# A nanobody against an Hpt domain

How can a binder cover a helical surface where greasy side chains lie beside charged ones? Burying the former is favorable, but taking water from the latter carries a cost. The target here is an Hpt domain-containing protein from an uncultured Desulfovibrio species, and the binder is a nanobody. All structures and changes in binding are computed, not measured.

Target sequence: MGEHFLDVKEALPRVGGNETLYRKLLGTFMEDERETAVQVEGALRNDDRDTAWKLVHNLKGAAANLGAKPLASAAFELEMAIRAGADTAALLGRFSRTLTDTLVAMATYRSA

Starting nanobody: EVQLVESGGGLVQAGGSLRLSCVASGITLSSYGMAWYRQPPGNERDWVATIGIEITLYADSVKGRFTVSRDNAKNTLYLQMNSLEPEDTATYYCWDVIGNIWGQGTLVTVSS

The two are predicted to dock like this:
Amino acid sequence: MGEHFLDVKEALPRVGGNETLYRKLLGTFMEDERETAVQVEGALRNDDRDTAWKLVHNLKGAAANLGAKPLASAAFELEMAIRAGADTAALLGRFSRTLTDTLVAMATYRSA
Amino acid sequence: EVQLVESGGGLVQAGGSLRLSCVASGITLSSYGMAWYRQPPGNERDWVATIGIEITLYADSVKGRFTVSRDNAKNTLYLQMNSLEPEDTATYYCWDVIGNIWGQGTLVTVSS
């Protein structure tokens, strides 16, 4: 269940199997990104598509590197809609929900 | 002025049950990413349970005995603890994983 949101087996080799470093990187991601969905929503409400895109694009890259595949996919879909000027409401909702469960999975892994 | 306030702790005999509550004030529980932790006397804080939107996880030591849930109408997170053991003695904390806000804790003492 938590493995759906965070593929540790794929990501851990990228840090040489160093689990201590991986846990630190997860903590940094959580600190950096816990407000991101709210910030993206605010930027879109203000018609600041450039800020919204940058926030989602940066999160996508970090999520992919850490093995957070569903989040990276939701971020990719959202960033493409932002760039195209398409409707973002449903994609933002899915992005926000996926971010929540991804952060929860990361917190759990760091504690286990 | 965001606060999480745990309650429901106390003295209970082994085999008993207790329900802890965590009430959020000054903020709606954001995005449903919450956790319970506990700190046994003289020990480090240990993860107990985590609840997200689609994810619910438990530490192996509490599986089958503890249940985390939430009541959004009351802005409250619960931890139902059954079949309590002396090893469950700890100060229990709730944590808003997304907002990074900790409660002040509620003490549970399980006597043999």
């Amino acid at each position: 269940m938590g493995e759906h949101f965070l593929d540790v087996k794929e990501a851990l080799p990228r840090v040489g199997g160093n689990e201590t470093l991986y846990r630190k990187l997860l903590g940094t991601f959580m600190e950096d990104e816990r407000e991101t969905a709210v910030q993206v929503e605010g930027a879109l409400r203000n018609d600041d598509r450039d800020t919204a895109w940058k926030l989602v694009h940066n999160l996508k890259g970090a999520a992919a590197n850490l093995g957070a595949k569903p989040l990276a996919s939701a971020a990719f879909e959202l960033e493409m809609a932002i760039r195209a000027g398409a409707d973002t409401a449903a994609l933002l909702g899915r992005f926000s929900r996926t971010l929540t469960d991804t952060l929860v999975a990361m917190a759990t892994y760091r504690s286990a | 002025e965001v606060q999480l306030v745990e309650s429901g702790g106390g003295l209970v005999q082994a085999g008993g049950s207790l329900r802890l509550s965590c009430v959020a004030s000054g903020i709606t529980l954001s995005s449903y990413g919450m956790a319970w932790y506990r700190q046994p006397p003289g020990n480090e804080r240990d993860w107990v349970a985590t609840i997200g939107i689609e994810i619910t996880l438990y530490a192996d030591s509490v599986k089958g005995r503890f249940t985390v849930s939430r009541d959004n109408a009351k802005n409250t997170l619960y931890l139902q603890m059954n079949s309590l053991e002396p090893e469950d003695t700890a100060t229990y904390y709730c944590w808003d994983v997304i907002g990074n806000i900790w409660g002040q804790g509620t003490l549970v003492t399980v006597s043999s």

Numbering runs sequentially along each chain, without an antibody scheme. The nanobody meets the target with its CDR2 and CDR3 loops and framework residues Tyr37 and Trp47. Every change is in the nanobody, and each mutant is made from and compared with the current lead, initially this starting design.

## 1. I55S and I98K

Is this pair a gain or a loss for binding?

Result: A large predicted loss, with no reliable placement on the target. CDR2's Ile55 packs against target Met1, Asp101, Val104 and Ala105, and CDR3's Ile98 against target Thr100 and Leu103. Small polar serine and charged lysine probably suit these surfaces poorly, though either could be responsible.

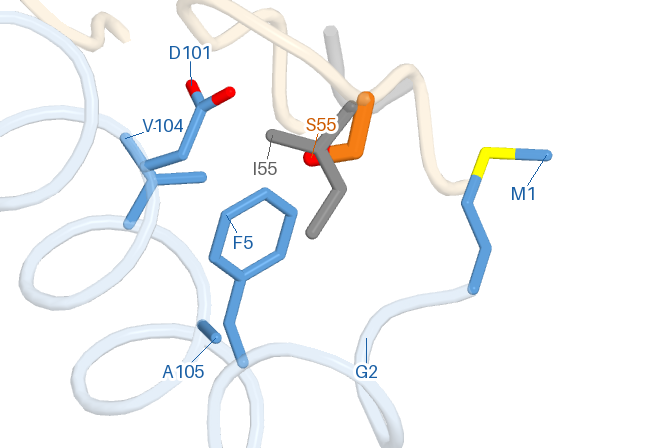
I55S laid onto the lead's pose near target Met1, Asp101 and Val104, with the old side chain gray, the new orange and target residues blue. Each close-up shows one of several predicted models, with close polar atoms joined by dashes; the discussion ignores those that don't recur across predictions.

## 2. S31T, I51V and I53R

Suppose these changes are introduced. What happens to binding?

Result: It is predicted to weaken sharply, and the docking becomes uncertain. Ser31 in CDR1 and Ile51 in CDR2 only graze the target, whereas CDR2's Ile53 rests on target Arg97 and Thr100. Putting arginine beside Arg97 is the likeliest problem, but it is not tested alone.

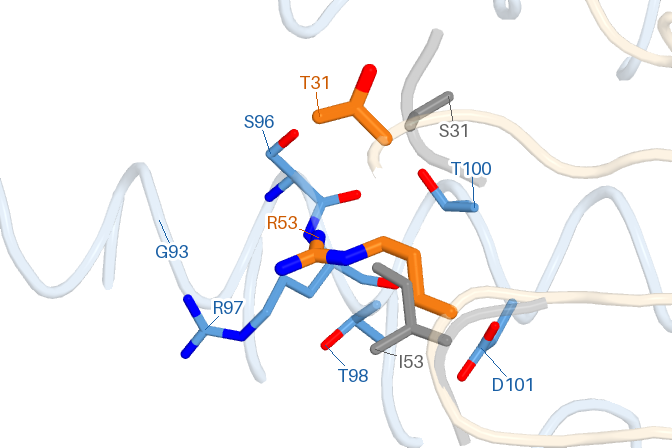
I53R and S31T laid onto the lead's pose, with target Arg97, Thr100 and Asp101.

## 3. T50Y, V97Y and N100D

How do these changes alter recognition of the target?

Result: Predicted recognition worsens greatly, leaving no dependable pose. CDR2's Thr50 packs on target Val104 and hydrogen-bonds to Thr108. In CDR3, Val97's backbone bonds to target Arg34, which Asn100 brushes. Either tyrosine may be too bulky.

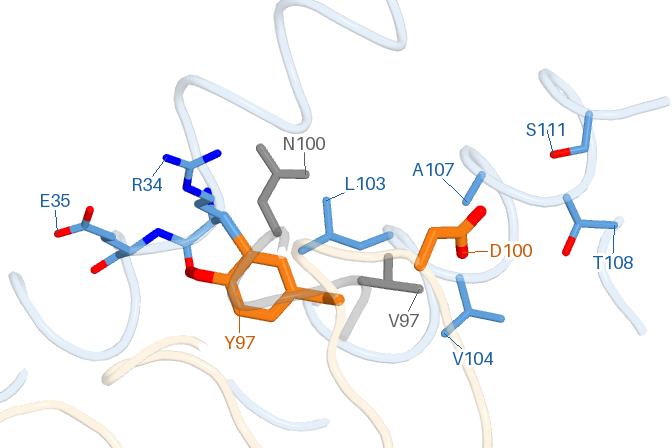
V97Y and N100D with target Arg34, Val104 and Ala107.

## 4. S31T, T56I and V97I

Is this mutant a stronger binder, a weaker one, or unchanged?

Result: About unchanged in the model. Ile97 packs on target Val104 and Ala107, but the backbone bond to Arg34 goes. Position 31 still skims target Thr100, and CDR2's position 56 loses its faint contact with Met1. Gains and losses may cancel, and the current lead stays.

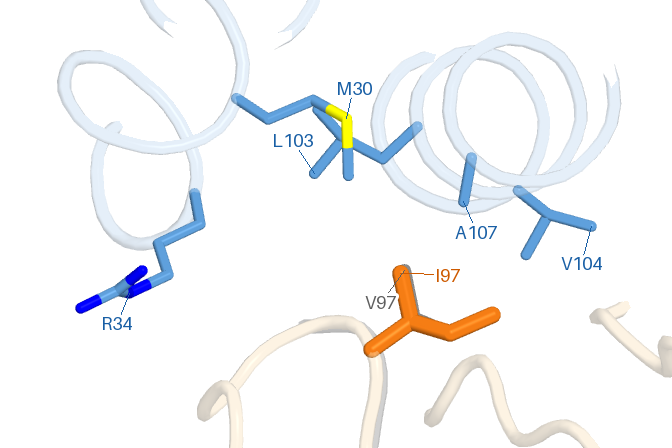
V97I with target Arg34, Val104 and Ala107.

## 5. V97H

Does this change tend to improve or spoil binding?

Result: It is predicted to spoil it badly. Valine bonds to target Arg34 through its backbone, while histidine yields no convincing complex. A polar ring probably fits poorly beside target Leu103, Val104 and Ala107.

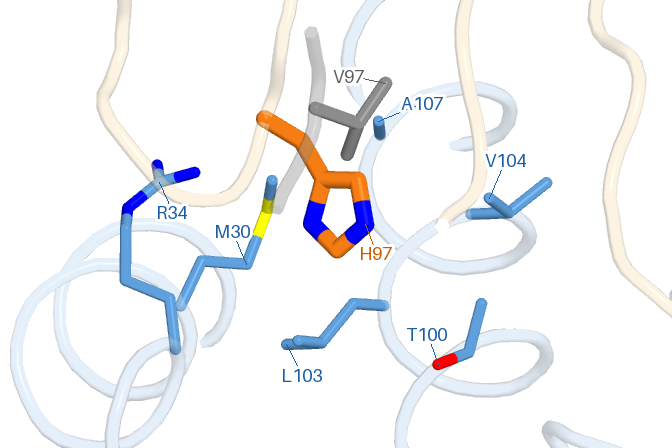
V97H laid onto the lead's pose, with target Arg34, Leu103 and Val104.

## 6. I55L

Would you call this a gain or a loss?

Result: A wash, by prediction. Leucine keeps isoleucine's contacts, reaches target Phe5 and adds a backbone hydrogen bond to Asp101, with no clear benefit. The site seems to accept either shape of this hydrophobic side chain. Ile55 stays.

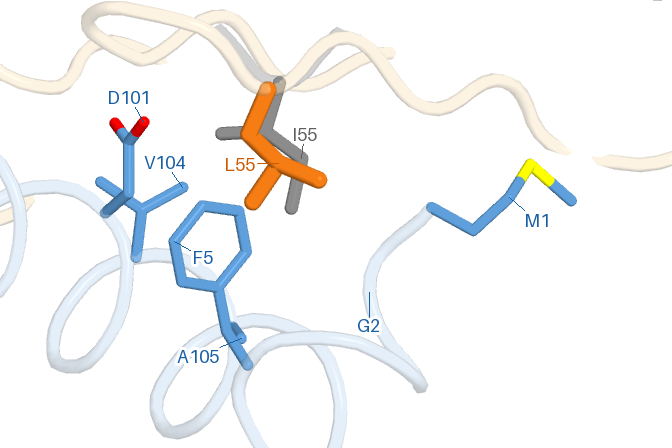
I55L with target Met1, Phe5 and Asp101.

## 7. V97F

What happens if phenylalanine takes this position?

Result: Binding is expected to weaken greatly, with no trustworthy pose to replace valine's backbone bond to target Arg34. Since a nonpolar ring fares like histidine, size or shape seems to be the obstacle.

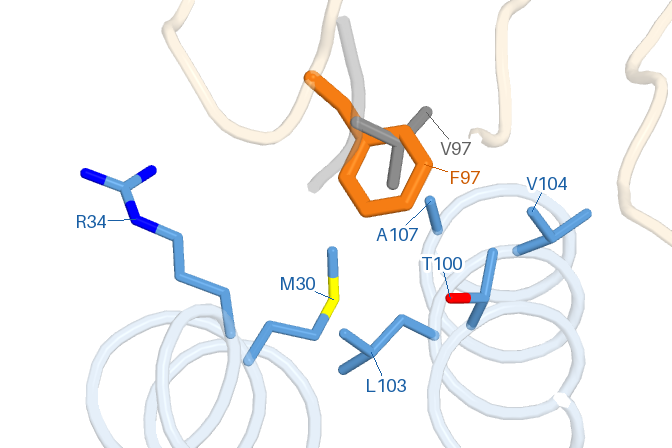
V97F with target Arg34, Leu103 and Val104.

## 8. L57E

How does this CDR2 change affect recognition?

Result: Predicted recognition improves, and this mutant becomes the current lead. Glutamate keeps leucine's packing on target Thr108 and adds a hydrogen bond to the backbone of Gly2. Elsewhere, Trp47 now reaches target Ala112 and Ile55 reaches Gly2. A long side chain with a polar tip may suit this edge of the site.

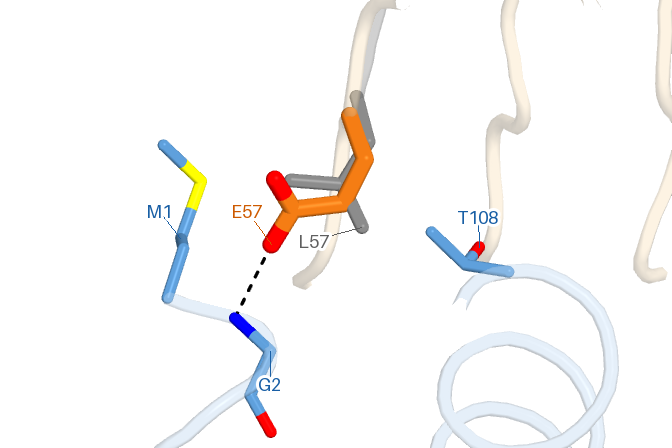
L57E with target Met1, Gly2 and Thr108.

## 9. E54N and V97I

Where does this pair belong: stronger, weaker or no change?

Result: Stronger, as modelled, and both changes are carried forward. CDR2's Glu54 holds a negative charge close to target Asp101. Asparagine removes it, keeps the backbone bond and adds a side-chain hydrogen bond. Val97 has only light contacts in the glutamate design, whereas Ile97 packs on target Val104 and Ala107 and bonds through its backbone to Arg34. Thr50 loses its packing on Val104. Both changes plausibly help, but their shares are unknown.

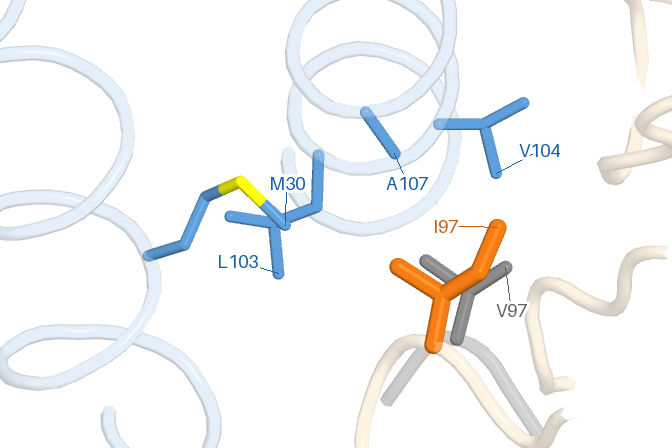
V97I with target Leu103, Val104 and Ala107.

## 10. G99R

Does this CDR3 change help or harm binding?

Result: It is predicted to harm it. Arginine, like glycine, makes only glancing contact with target Arg34, and Thr50 regains its packing on Val104. The contacts do not explain the loss. Like-charge repulsion or reduced backbone freedom might.

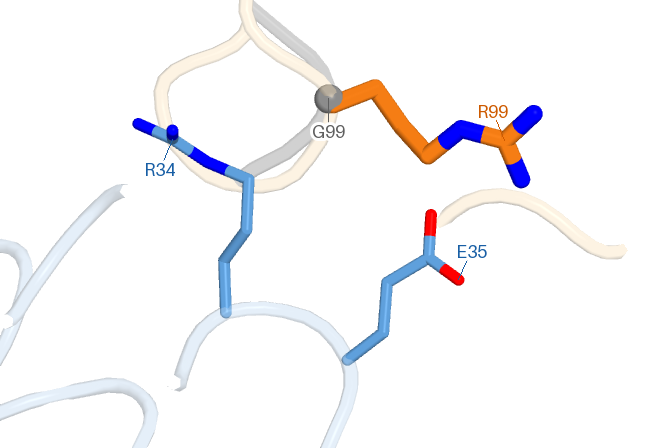
G99R with target Arg34 and Glu35.

## 11. G33I, N54I and I97V

Do these changes add up to a gain or a loss?

Result: A heavy predicted loss, without a settled pose. CDR1's Gly33 lies near target Thr100 and Val104, where isoleucine may not fit. Ile54 cannot make asparagine's side-chain bond to Asp101, and Val97 offers less packing surface. Any of these could contribute.

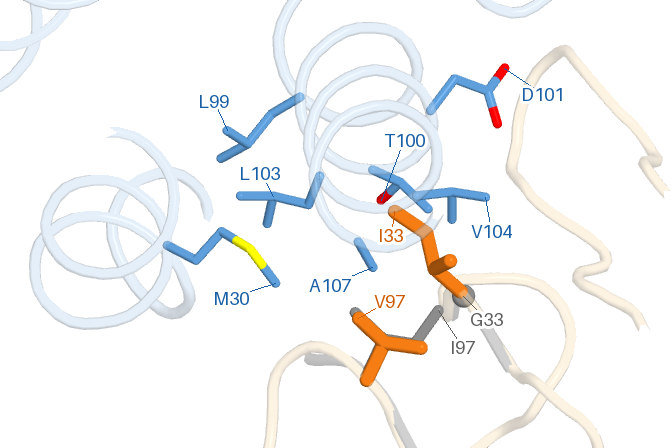
I97V and G33I laid onto the lead's pose, with target Thr100, Val104 and Ala107.

## 12. E57K

Suppose the charge here is reversed. What happens to binding?

Result: Probably little, according to the model. Lysine still packs on target Thr108 but lacks the bond to Gly2. That bond therefore seems dispensable, and the sign of the charge unimportant. The current lead keeps Glu57.

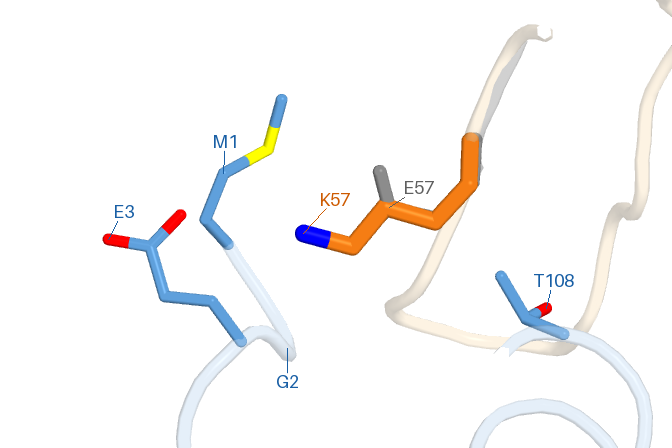
E57K with target Gly2, Glu3 and Thr108.

## 13. I53V, I55V and I97V

How does shortening these isoleucines alter recognition?

Result: Predicted recognition worsens greatly. Val53 keeps its contacts, but Val55 lets go of target Gly2 and Ala105, and Val97 no longer packs on Val104 and Ala107. Trp47 also leaves target Ala112, while Thr50 regains Val104. The losses suggest that side-chain reach matters at 55, 97 or both.

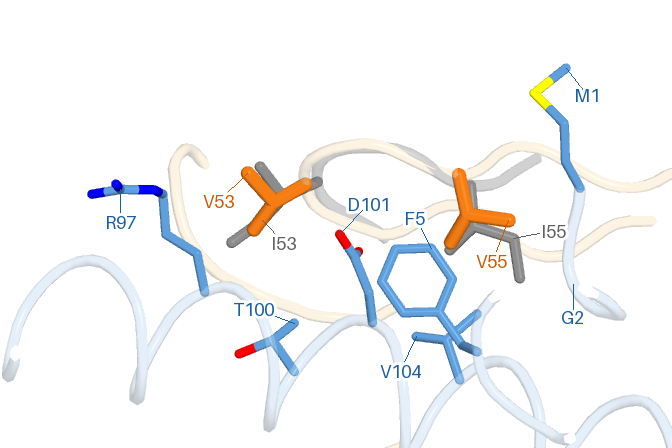
I55V and I53V with target Met1, Phe5, Arg97 and Val104.

## 14. Y32G, I51V and I55T

Is the binder now stronger, weaker or the same?

Result: Much weaker in the model, and its position is uncertain. CDR1's Tyr32 and CDR2's Ile51 scarcely meet the target, while Ile55 spans a patch including target Met1, Phe5 and Val104. Smaller, more polar threonine is the main suspect, although glycine could also loosen CDR1.

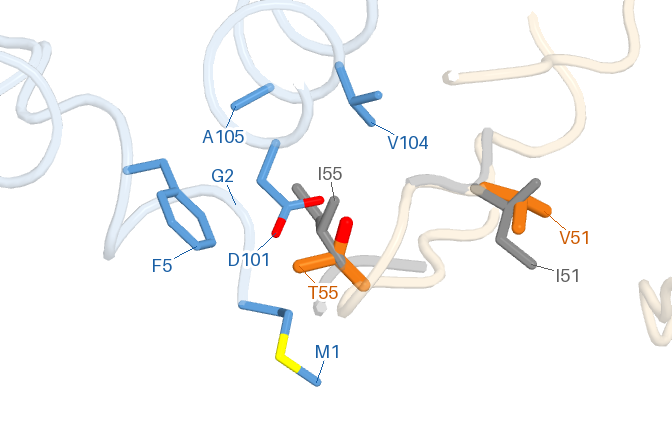
I55T and I51V with target Met1, Phe5 and Val104.

## 15. I53A and N54E

Does this pair improve or spoil binding?

Result: It is expected to spoil it severely, and no clear pose emerges. Alanine lacks Ile53's reach over target Arg97 and Thr100, while glutamate replaces a hydrogen-bond donor with a like charge near Asp101. The effects cannot be separated.

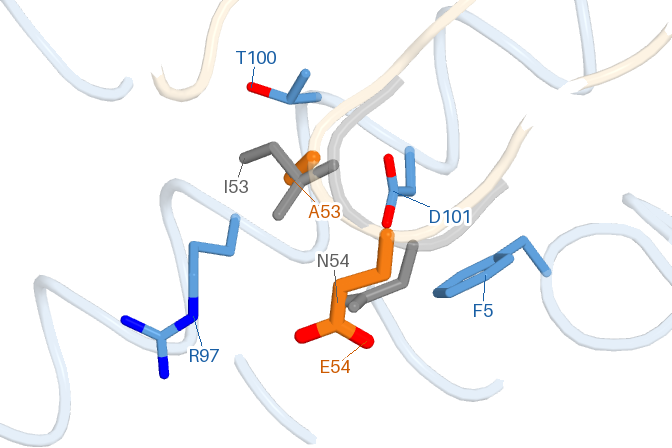
I53A and N54E with target Arg97, Thr100 and Asp101.

## 16. S31T

Is this change by itself a gain or a loss?

Result: Seemingly neither, in the model. Serine makes no lasting contact, and threonine just brushes target Thr100, probably too lightly to matter. The current lead stays.

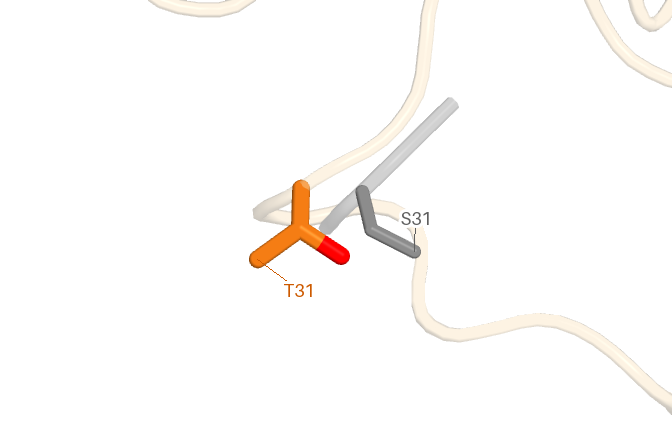
S31T, with no target residue close enough to be drawn.

## 17. S31T, Y32A and E57K

What happens when these changes are made together?

Result: Predicted binding improves, and all three enter the current lead. Thr31 and Ala32 only skim target Thr100, as Tyr32 does, while Lys57 keeps the packing on Thr108 and gives up the bond to Gly2. S31T and E57K are each neutral alone, which points to Y32A or to the combination. The contacts do not account for the gain.

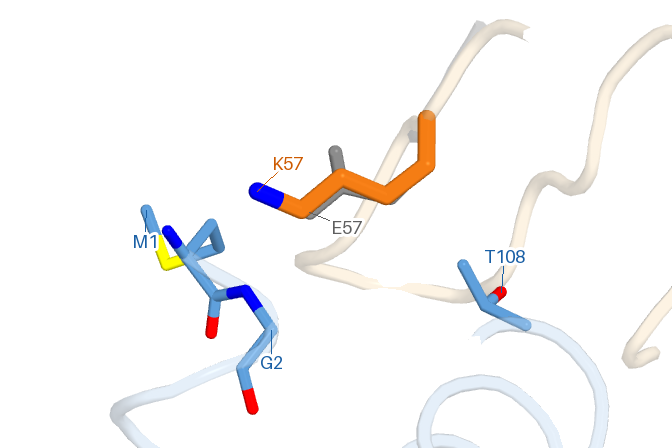
E57K with target Met1, Gly2 and Thr108.

## 18. G33Q, N54K and I97F

How does this mutant fare at recognizing the target?

Result: Far worse by prediction, with no credible docking. Lysine might pair with target Asp101, which Asn54 now holds through its backbone alone. However, glutamine may crowd Gly33's spot by target Thr100 and Val104, and phenylalanine, here displacing Ile97 from Val104 and Ala107, is already damaging alone in mutant 7. Little can be concluded about Lys54.

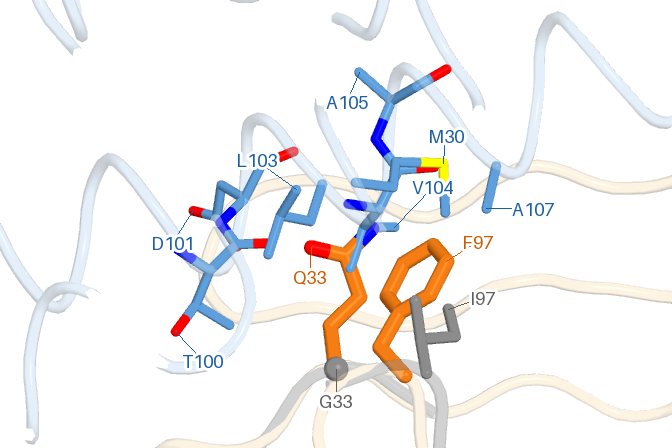
I97F and G33Q laid onto the lead's pose, with target Thr100, Val104 and Ala107.

## 19. T31K and I98V

Does this pair make a stronger binder, a weaker one, or neither?

Result: No clear change is predicted. Lys31 grazes target Thr100 as threonine does. Val98 keeps the packing and backbone bond that Ile98 now makes with target Arg34, but loses Leu103, apparently at little cost. Neither change is kept.

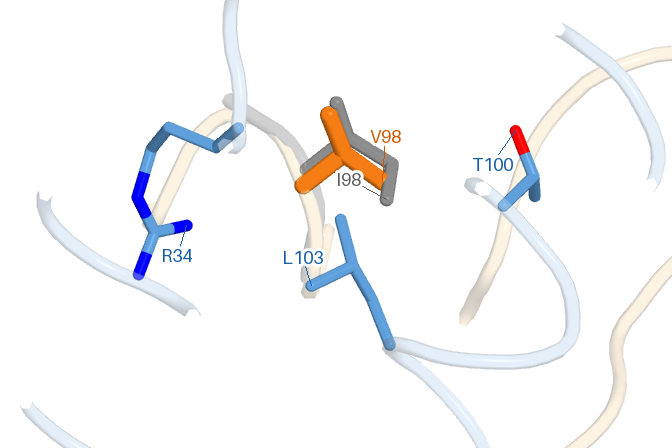
I98V with target Arg34, Thr100 and Leu103.

## The best design and the target's preferences

Mutant 17 is the best overall. It carries S31T, Y32A, E54N, L57K and V97I, has a confidently modelled interface, and is predicted to bind far better than the start.

Final nanobody: EVQLVESGGGLVQAGGSLRLSCVASGITLSTAGMAWYRQPPGNERDWVATIGINITKYADSVKGRFTVSRDNAKNTLYLQMNSLEPEDTATYYCWDIIGNIWGQGTLVTVSS

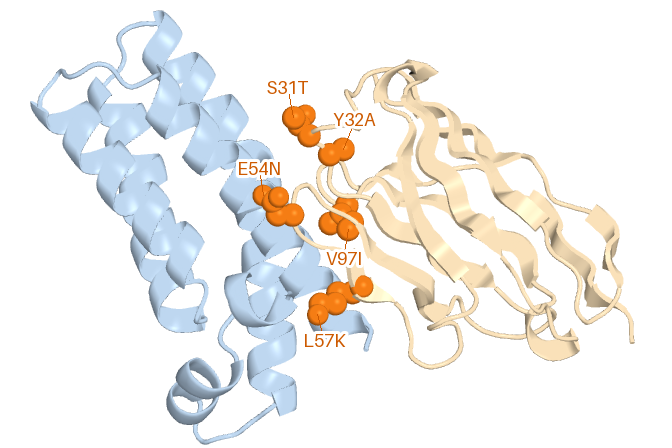
The final complex, with the target pale blue, the binder pale orange and side chains that differ from the start as orange spheres.

The predictions favor medium-sized aliphatic side chains at the core of the interface: isoleucine at binder position 53 over target Arg97 and Thr100, isoleucine or leucine at 55 against Met1, Phe5 and Val104, and isoleucine at 97 on Val104 and Ala107. Position 98, beside target Arg34, appears to accept isoleucine or valine. Binder Tyr37, Trp47, Thr50 and Trp95 hold the stretch from target Ala107 to Ala112, though none is varied alone.

Around that core, the model favors neutral asparagine at 54 beside target Asp101, a long polar side chain of either charge at 57, and possibly alanine at 32, while 31 is tolerant. It disfavors rings at 97 and arginine at 99. Less certainly, because these changes come only in combinations, it argues against shrinking 53 or 55, placing positive charges at 53 or 98, and enlarging Gly33 or Thr50.